Researcher: The target is a bacterial ArsR family transcriptional regulator: MMSHEGELYRQHVRLSLLRCLVKAADYSLNDSILCDMLRAVRFSVTRDQVRGELYWLAEQGLLRIETYDTITVAVLTERGQDVAIGTASHPGIKRPSAR
The starting nanobody, numbered sequentially, is: QVQLVESGGGLVQAGGSLRLSCAASGRTDGIYLMAWFRQAPGKEREFVAAVDWLGFTDYADSVKGRFTISRDNAKNTVFLQMNSLKPEDTAVYYCAAAAGFPFYLDEDYFDYWGQGTQVTVSS
What is the site like?

Modeller: Its helices carry Leu8, Tyr9, His12, Arg19 and Val41, and its loops carry Arg42, Phe43 and the tail from Lys94 to Arg99. Every structure and outcome here is a computer prediction, with no binding measured.

Researcher: Is aspartate 58 to glutamate, with phenylalanine 101 to proline, harmful or helpful?

Modeller: Neither; it is predicted to be roughly neutral. Glu58 keeps a salt bridge to target Arg95 and adds one to Arg19, while Pro101 keeps target Phe43 but loses His12 and Pro96. The starting design stays.

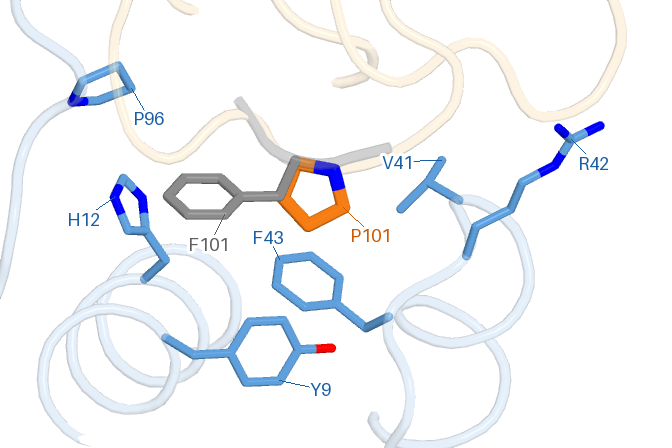
Phenylalanine 101 to proline near target His12 and Phe43, with the old side chain gray, the new orange and the target blue. Only one of the repeated predictions is pictured each time, with dashes for its possible hydrogen bonds; the text goes by what most predictions agree on, which may be fewer bonds.

Researcher: What happens with leucine 54 to alanine and proline 102 to isoleucine?

Modeller: Predicted binding gets much weaker. Leu54 rests against target Arg19 and Cys20, and alanine is probably too short to replace it. Residue 102 only grazes target Pro96 either way, though losing proline may loosen the loop.

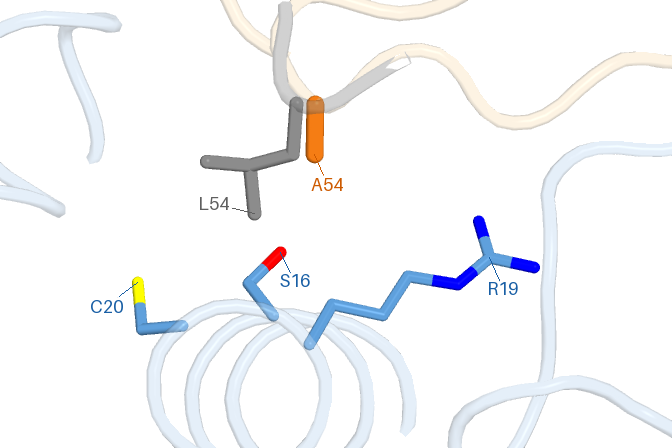
Leucine 54 to alanine near target Arg19 and Cys20.

Researcher: Do glycine 30 to arginine, tryptophan 53 to phenylalanine and phenylalanine 101 to methionine compromise recognition?

Modeller: Yes, in the prediction. The smaller ring at 53 keeps target Val41 but loses Cys20 and Met37, a plausible cost. Arg30 settles against target Ala40, and Met101 trades target Pro96 for Tyr9.

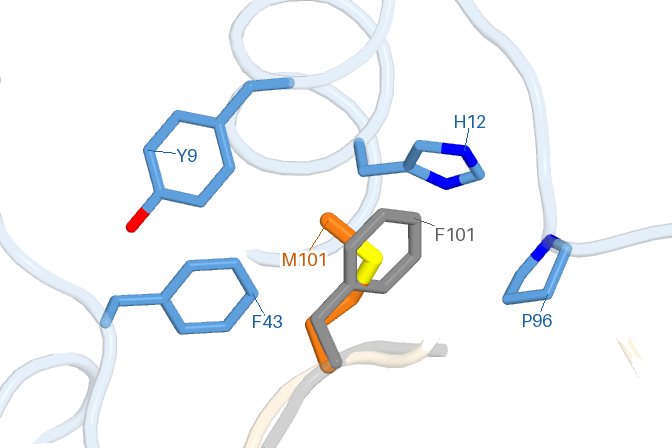
Phenylalanine 101 to methionine near target Tyr9, His12 and Phe43.

Researcher: Does aspartate 58 to glutamate, with aspartate 108 to glutamate, help or harm?

Modeller: It is predicted to help, and becomes the working design. The longer Glu58 pairs with both Arg19 and Arg95 of the target. Glu108 has no lasting contact, but I cannot separate their contributions.

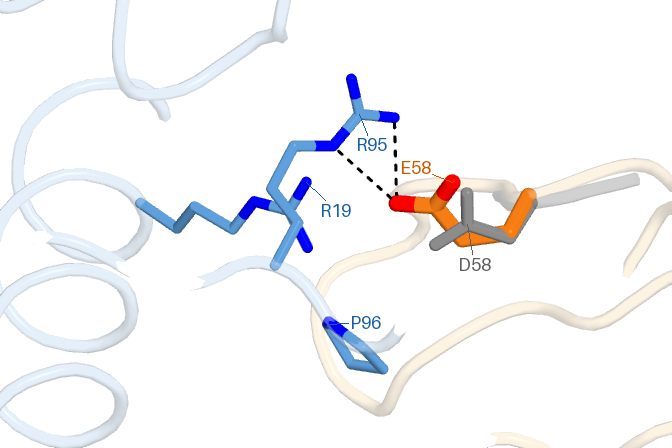
Aspartate 58 to glutamate near target Arg19 and Arg95.

Researcher: What if we go with tyrosine 32 to arginine and leucine 54 to isoleucine?

Modeller: Modelled binding weakens. Arg32, in CDR1, hydrogen-bonds to the target backbone but stops packing against Val41, and a charge may suit that greasy patch poorly. Ile54 keeps leucine's partners and adds target Ser16.

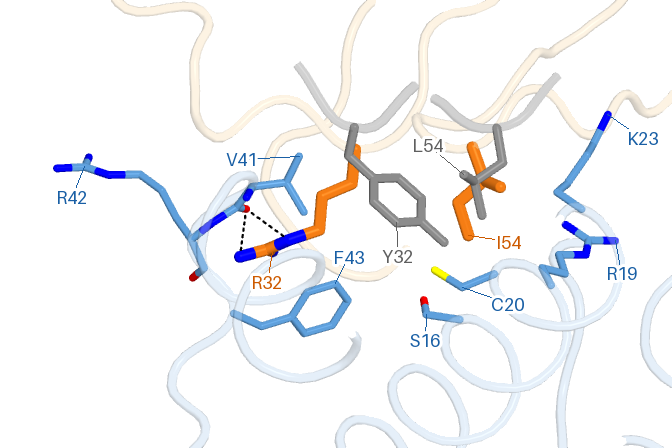
Tyrosine 32 to arginine and leucine 54 to isoleucine near target Arg19, Val41 and Phe43.

Researcher: Does recognition suffer with alanine 98 to valine and alanine 99 to glutamine?

Modeller: No, it is predicted to be unaffected, so the working design stands. Binder residue 98 has no stable contact either way, and glutamine lies against target Arg42 as alanine does.

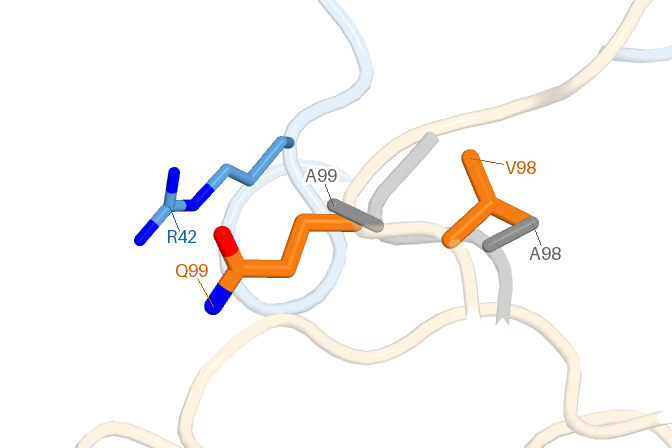
Alanine 98 to valine and alanine 99 to glutamine near target Arg42.

Researcher: Is alanine 99 to glutamine, with phenylalanine 103 to leucine, harmful or helpful?

Modeller: Roughly neutral in the model, and not kept. Gln99 again meets target Arg42. Leu103 loses target Tyr9 but holds Glu5 and Leu8, so a ring seems dispensable there.

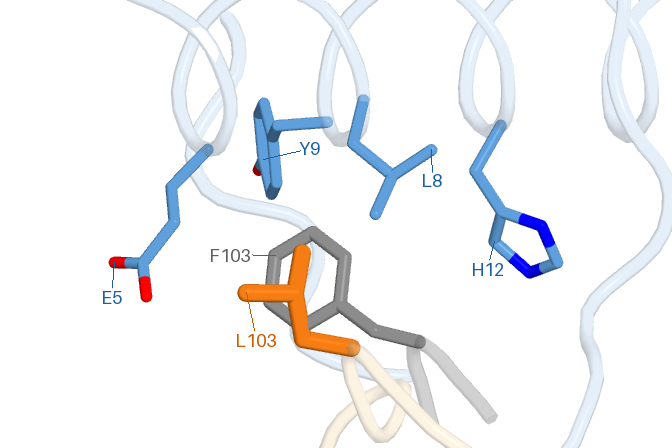
Phenylalanine 103 to leucine near target Glu5, Leu8 and Tyr9.

Researcher: What do phenylalanine 103 to valine and tyrosine 104 to leucine do?

Modeller: Predicted binding drops sharply. Leu104 still meets target Arg99, but Val103 only brushes target Leu8 and His12. Valine probably lacks the reach to cover that helix.

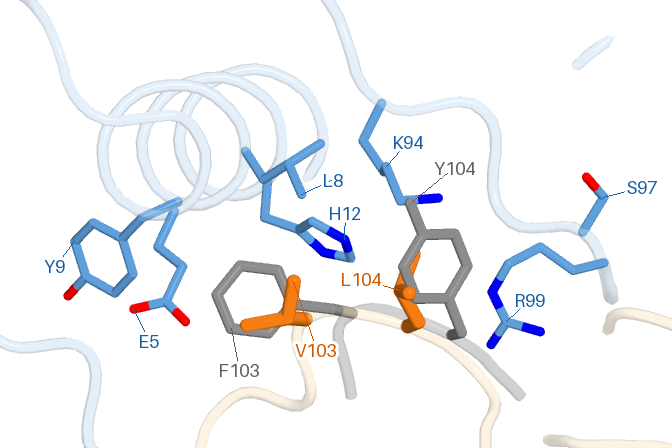
Phenylalanine 103 to valine and tyrosine 104 to leucine near target Leu8 and Arg99.

Researcher: Do tyrosine 32 to leucine and phenylalanine 56 to tyrosine compromise recognition?

Modeller: Yes, severely, by prediction. Leu32 keeps target Val41 and Phe43. Tyr56 hydrogen-bonds to the backbone of target Arg19 but loses Val22. The hydroxyl may displace the ring, though the contacts hardly explain so large a drop.

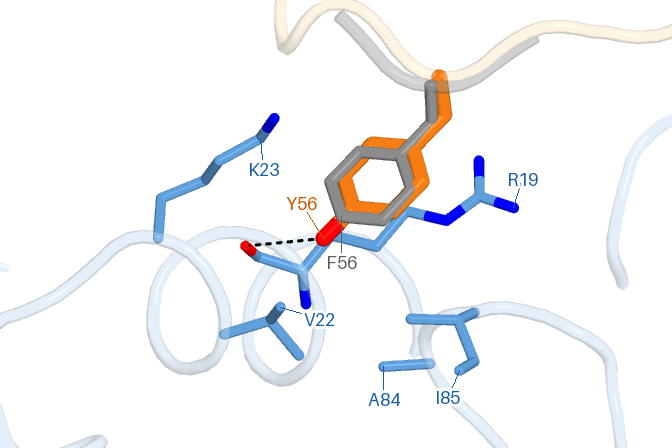
Phenylalanine 56 to tyrosine near target Arg19, Val22 and Ile85.

Researcher: Are leucine 33 to alanine, alanine 99 to glutamine and phenylalanine 101 to proline harmful or helpful?

Modeller: Helpful in the model, and this mutant becomes the working design. Pro101 leaves target Tyr9 and His12 for Arg42, keeping Phe43; Gln99 also meets Arg42. Binder Tyr32 now reaches target His12, and Phe103 gains a backbone hydrogen bond to target Lys94, though Glu58 loses its Arg95 bridge. Residue 33 has no steady contact, so the gain may reflect loops resettling together.

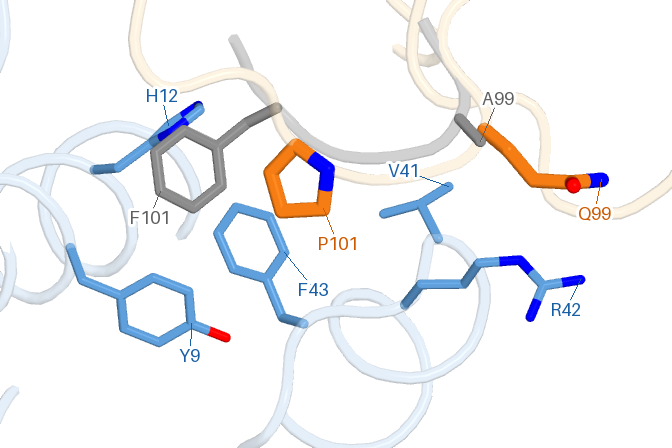
Alanine 99 to glutamine and phenylalanine 101 to proline near target Arg42 and Phe43.

Researcher: What happens with phenylalanine 103 to leucine and leucine 105 to tyrosine?

Modeller: Predicted binding improves, and both join the working design. Leu103 retains target Glu5, Leu8, Tyr9 and Lys94. Tyr105 loses target Pro96 but keeps the backbone pairing with Ser97. The contacts do not explain the gain.

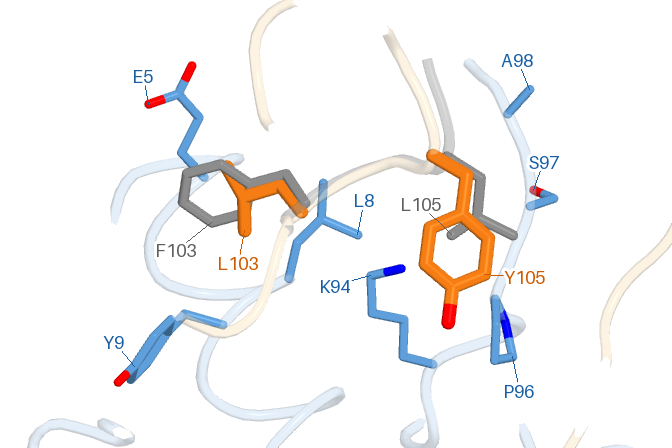
Phenylalanine 103 to leucine and leucine 105 to tyrosine near target Leu8 and Ser97.

Researcher: Do aspartate 29 to serine, alanine 33 to proline and aspartate 106 to glutamate compromise recognition?

Modeller: Yes, the predicted loss is large. Ser29 loses a faint contact with target Arg42, and Glu106 keeps only the salt bridge to target Arg99. Binder Tyr32 comes away from target His12 and Val41, perhaps because the adjacent proline distorts CDR1.

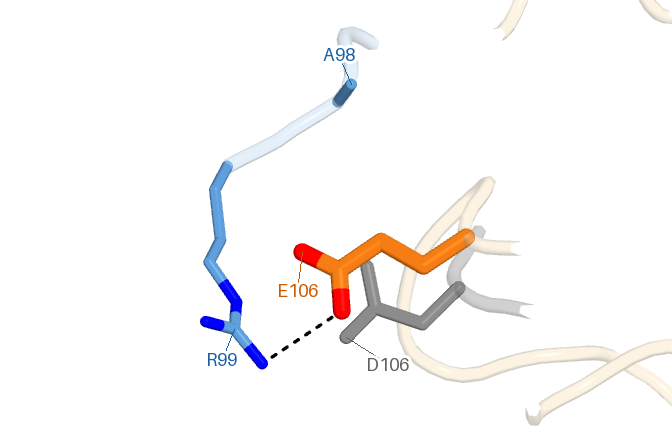
Aspartate 106 to glutamate near target Ala98 and Arg99.

Researcher: Does aspartate 52 to asparagine, with leucine 103 to isoleucine, help or harm?

Modeller: It is predicted to harm greatly, leaving no reliable placement of the nanobody. Asparagine cannot form Asp52's salt bridge to target Arg19, and isoleucine's early branch may fit the helix at target Leu8 poorly. Either could be responsible.

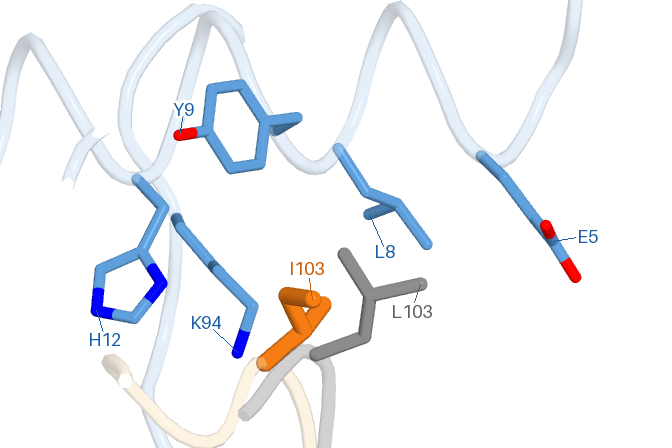
Leucine 103 to isoleucine, laid onto the earlier design's pose, near target Leu8 and Tyr9.

Researcher: What about tyrosine 32 to glycine and tyrosine 109 to tryptophan?

Modeller: Binding is expected to weaken. Glycine gives up the hydrogen bond to target His12 and the packing across His12, Val41 and Phe43, the likelier cause. Trp109 loses only a glancing contact with target Arg99.

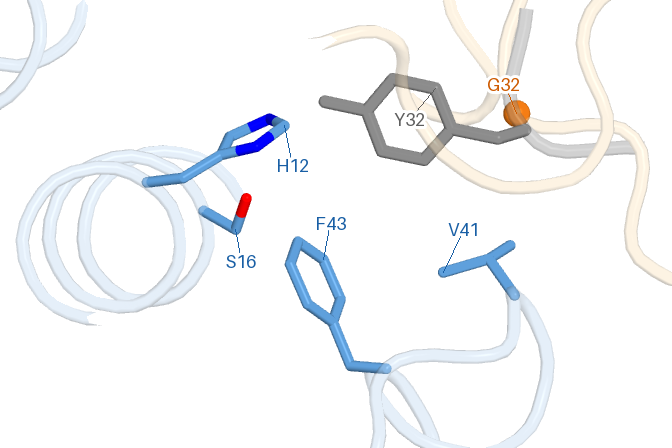
Tyrosine 32 to glycine near target His12, Val41 and Phe43.

Researcher: Does recognition suffer with leucine 54 to phenylalanine and glutamate 58 to lysine?

Modeller: Yes, heavily; the prediction finds no trustworthy arrangement. Phenylalanine may crowd target Arg19 and Cys20, while lysine replaces an acid lying against target Pro96 with a positive charge near arginines.

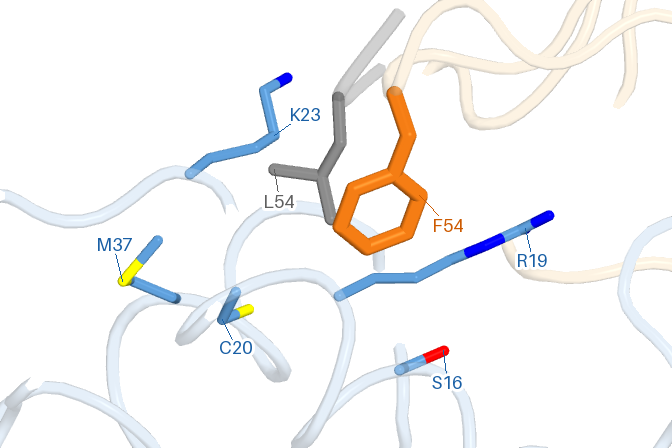
Leucine 54 to phenylalanine near target Arg19 and Cys20.

Researcher: Is leucine 103 to phenylalanine, with tyrosine 105 to asparagine, harmful or helpful?

Modeller: Very harmful in the model. Asn105 loses the backbone pairing with target Ser97, and Phe103 slips off the target helix at Leu8. Phenylalanine fits there in earlier designs, so I suspect the asparagine.

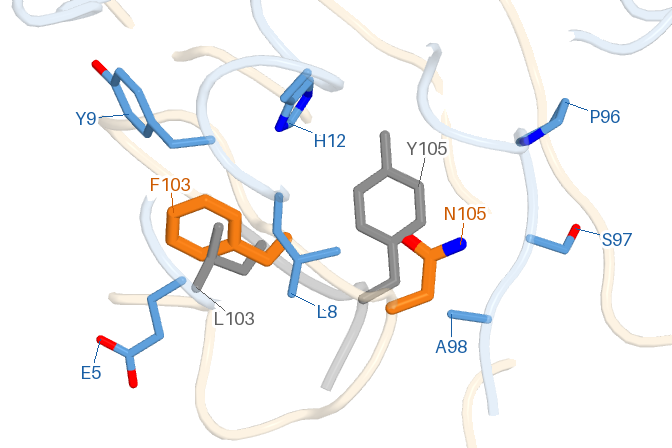
Leucine 103 to phenylalanine and tyrosine 105 to asparagine near target Leu8 and Ser97.

Researcher: What happens with glutamine 99 to arginine and aspartate 106 to glutamate?

Modeller: Predicted binding is roughly unchanged, so neither is kept. The binder's new arginine lies against target Arg42 despite their like charges. Glu106 retains the salt bridge to target Arg99, which may be enough.

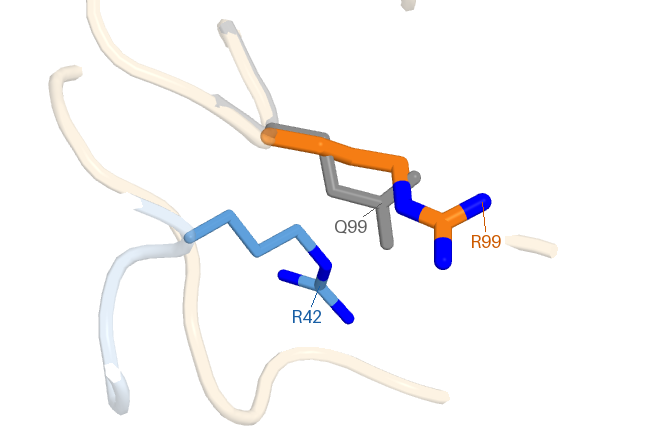
Glutamine 99 to arginine near target Arg42.

Researcher: Do tyrosine 104 to phenylalanine and tyrosine 109 to alanine compromise recognition?

Modeller: No, the prediction is about level, and the working design stands. Phe104 keeps target Arg99 but loses Leu8, and Ala109 drops a marginal contact. Binder Leu103 loses some packing, perhaps offset by Glu58's new hydrogen bonds to the target's tail.

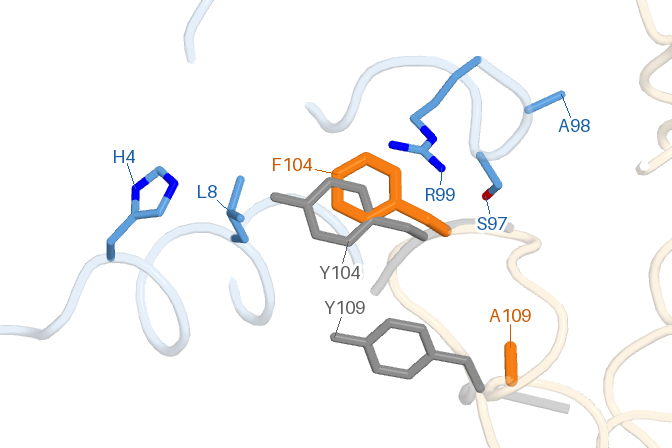
Tyrosine 104 to phenylalanine and tyrosine 109 to alanine near target Leu8 and Arg99.

Researcher: Which design is best overall?

Modeller: The one carrying Ala33, Glu58, Gln99, Pro101, Leu103, Tyr105 and Glu108, predicted to be far better than the start, with a confidently modelled interface: QVQLVESGGGLVQAGGSLRLSCAASGRTDGIYAMAWFRQAPGKEREFVAAVDWLGFTEYADSVKGRFTISRDNAKNTVFLQMNSLKPEDTAVYYCAAAQGPPLYYDEEYFDYWGQGTQVTVSS

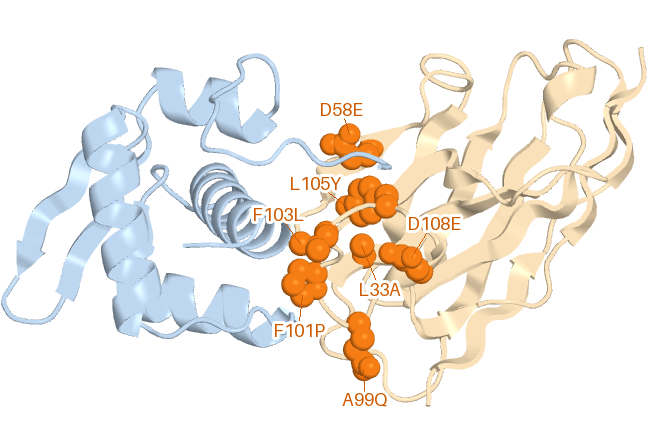
The final complex, with the target pale blue, the binder pale orange and side chains that differ from the start as orange spheres.

Researcher: What does this target want from a binder?

Modeller: The predictions favor acids at binder positions 52 and 106, facing target Arg19 and Arg99. They favor Tyr32 across target His12, Val41 and Phe43, and a hydrophobic CDR2 of Trp53, Leu54 and Phe56. In CDR3, they favor leucine or phenylalanine at 103 against the helix bearing target Leu8, and a bulky residue at 105 whose backbone pairs with target Ser97. Binder positions 98, 99 and 109 look tolerant.

Since the mutations come in groups, the cautions are inferences: avoid replacing Tyr32 or Leu54, shrinking Trp53, adding a hydroxyl at 56, neutralizing Asp52, or placing proline at 33, lysine at 58, valine or isoleucine at 103, or asparagine at 105.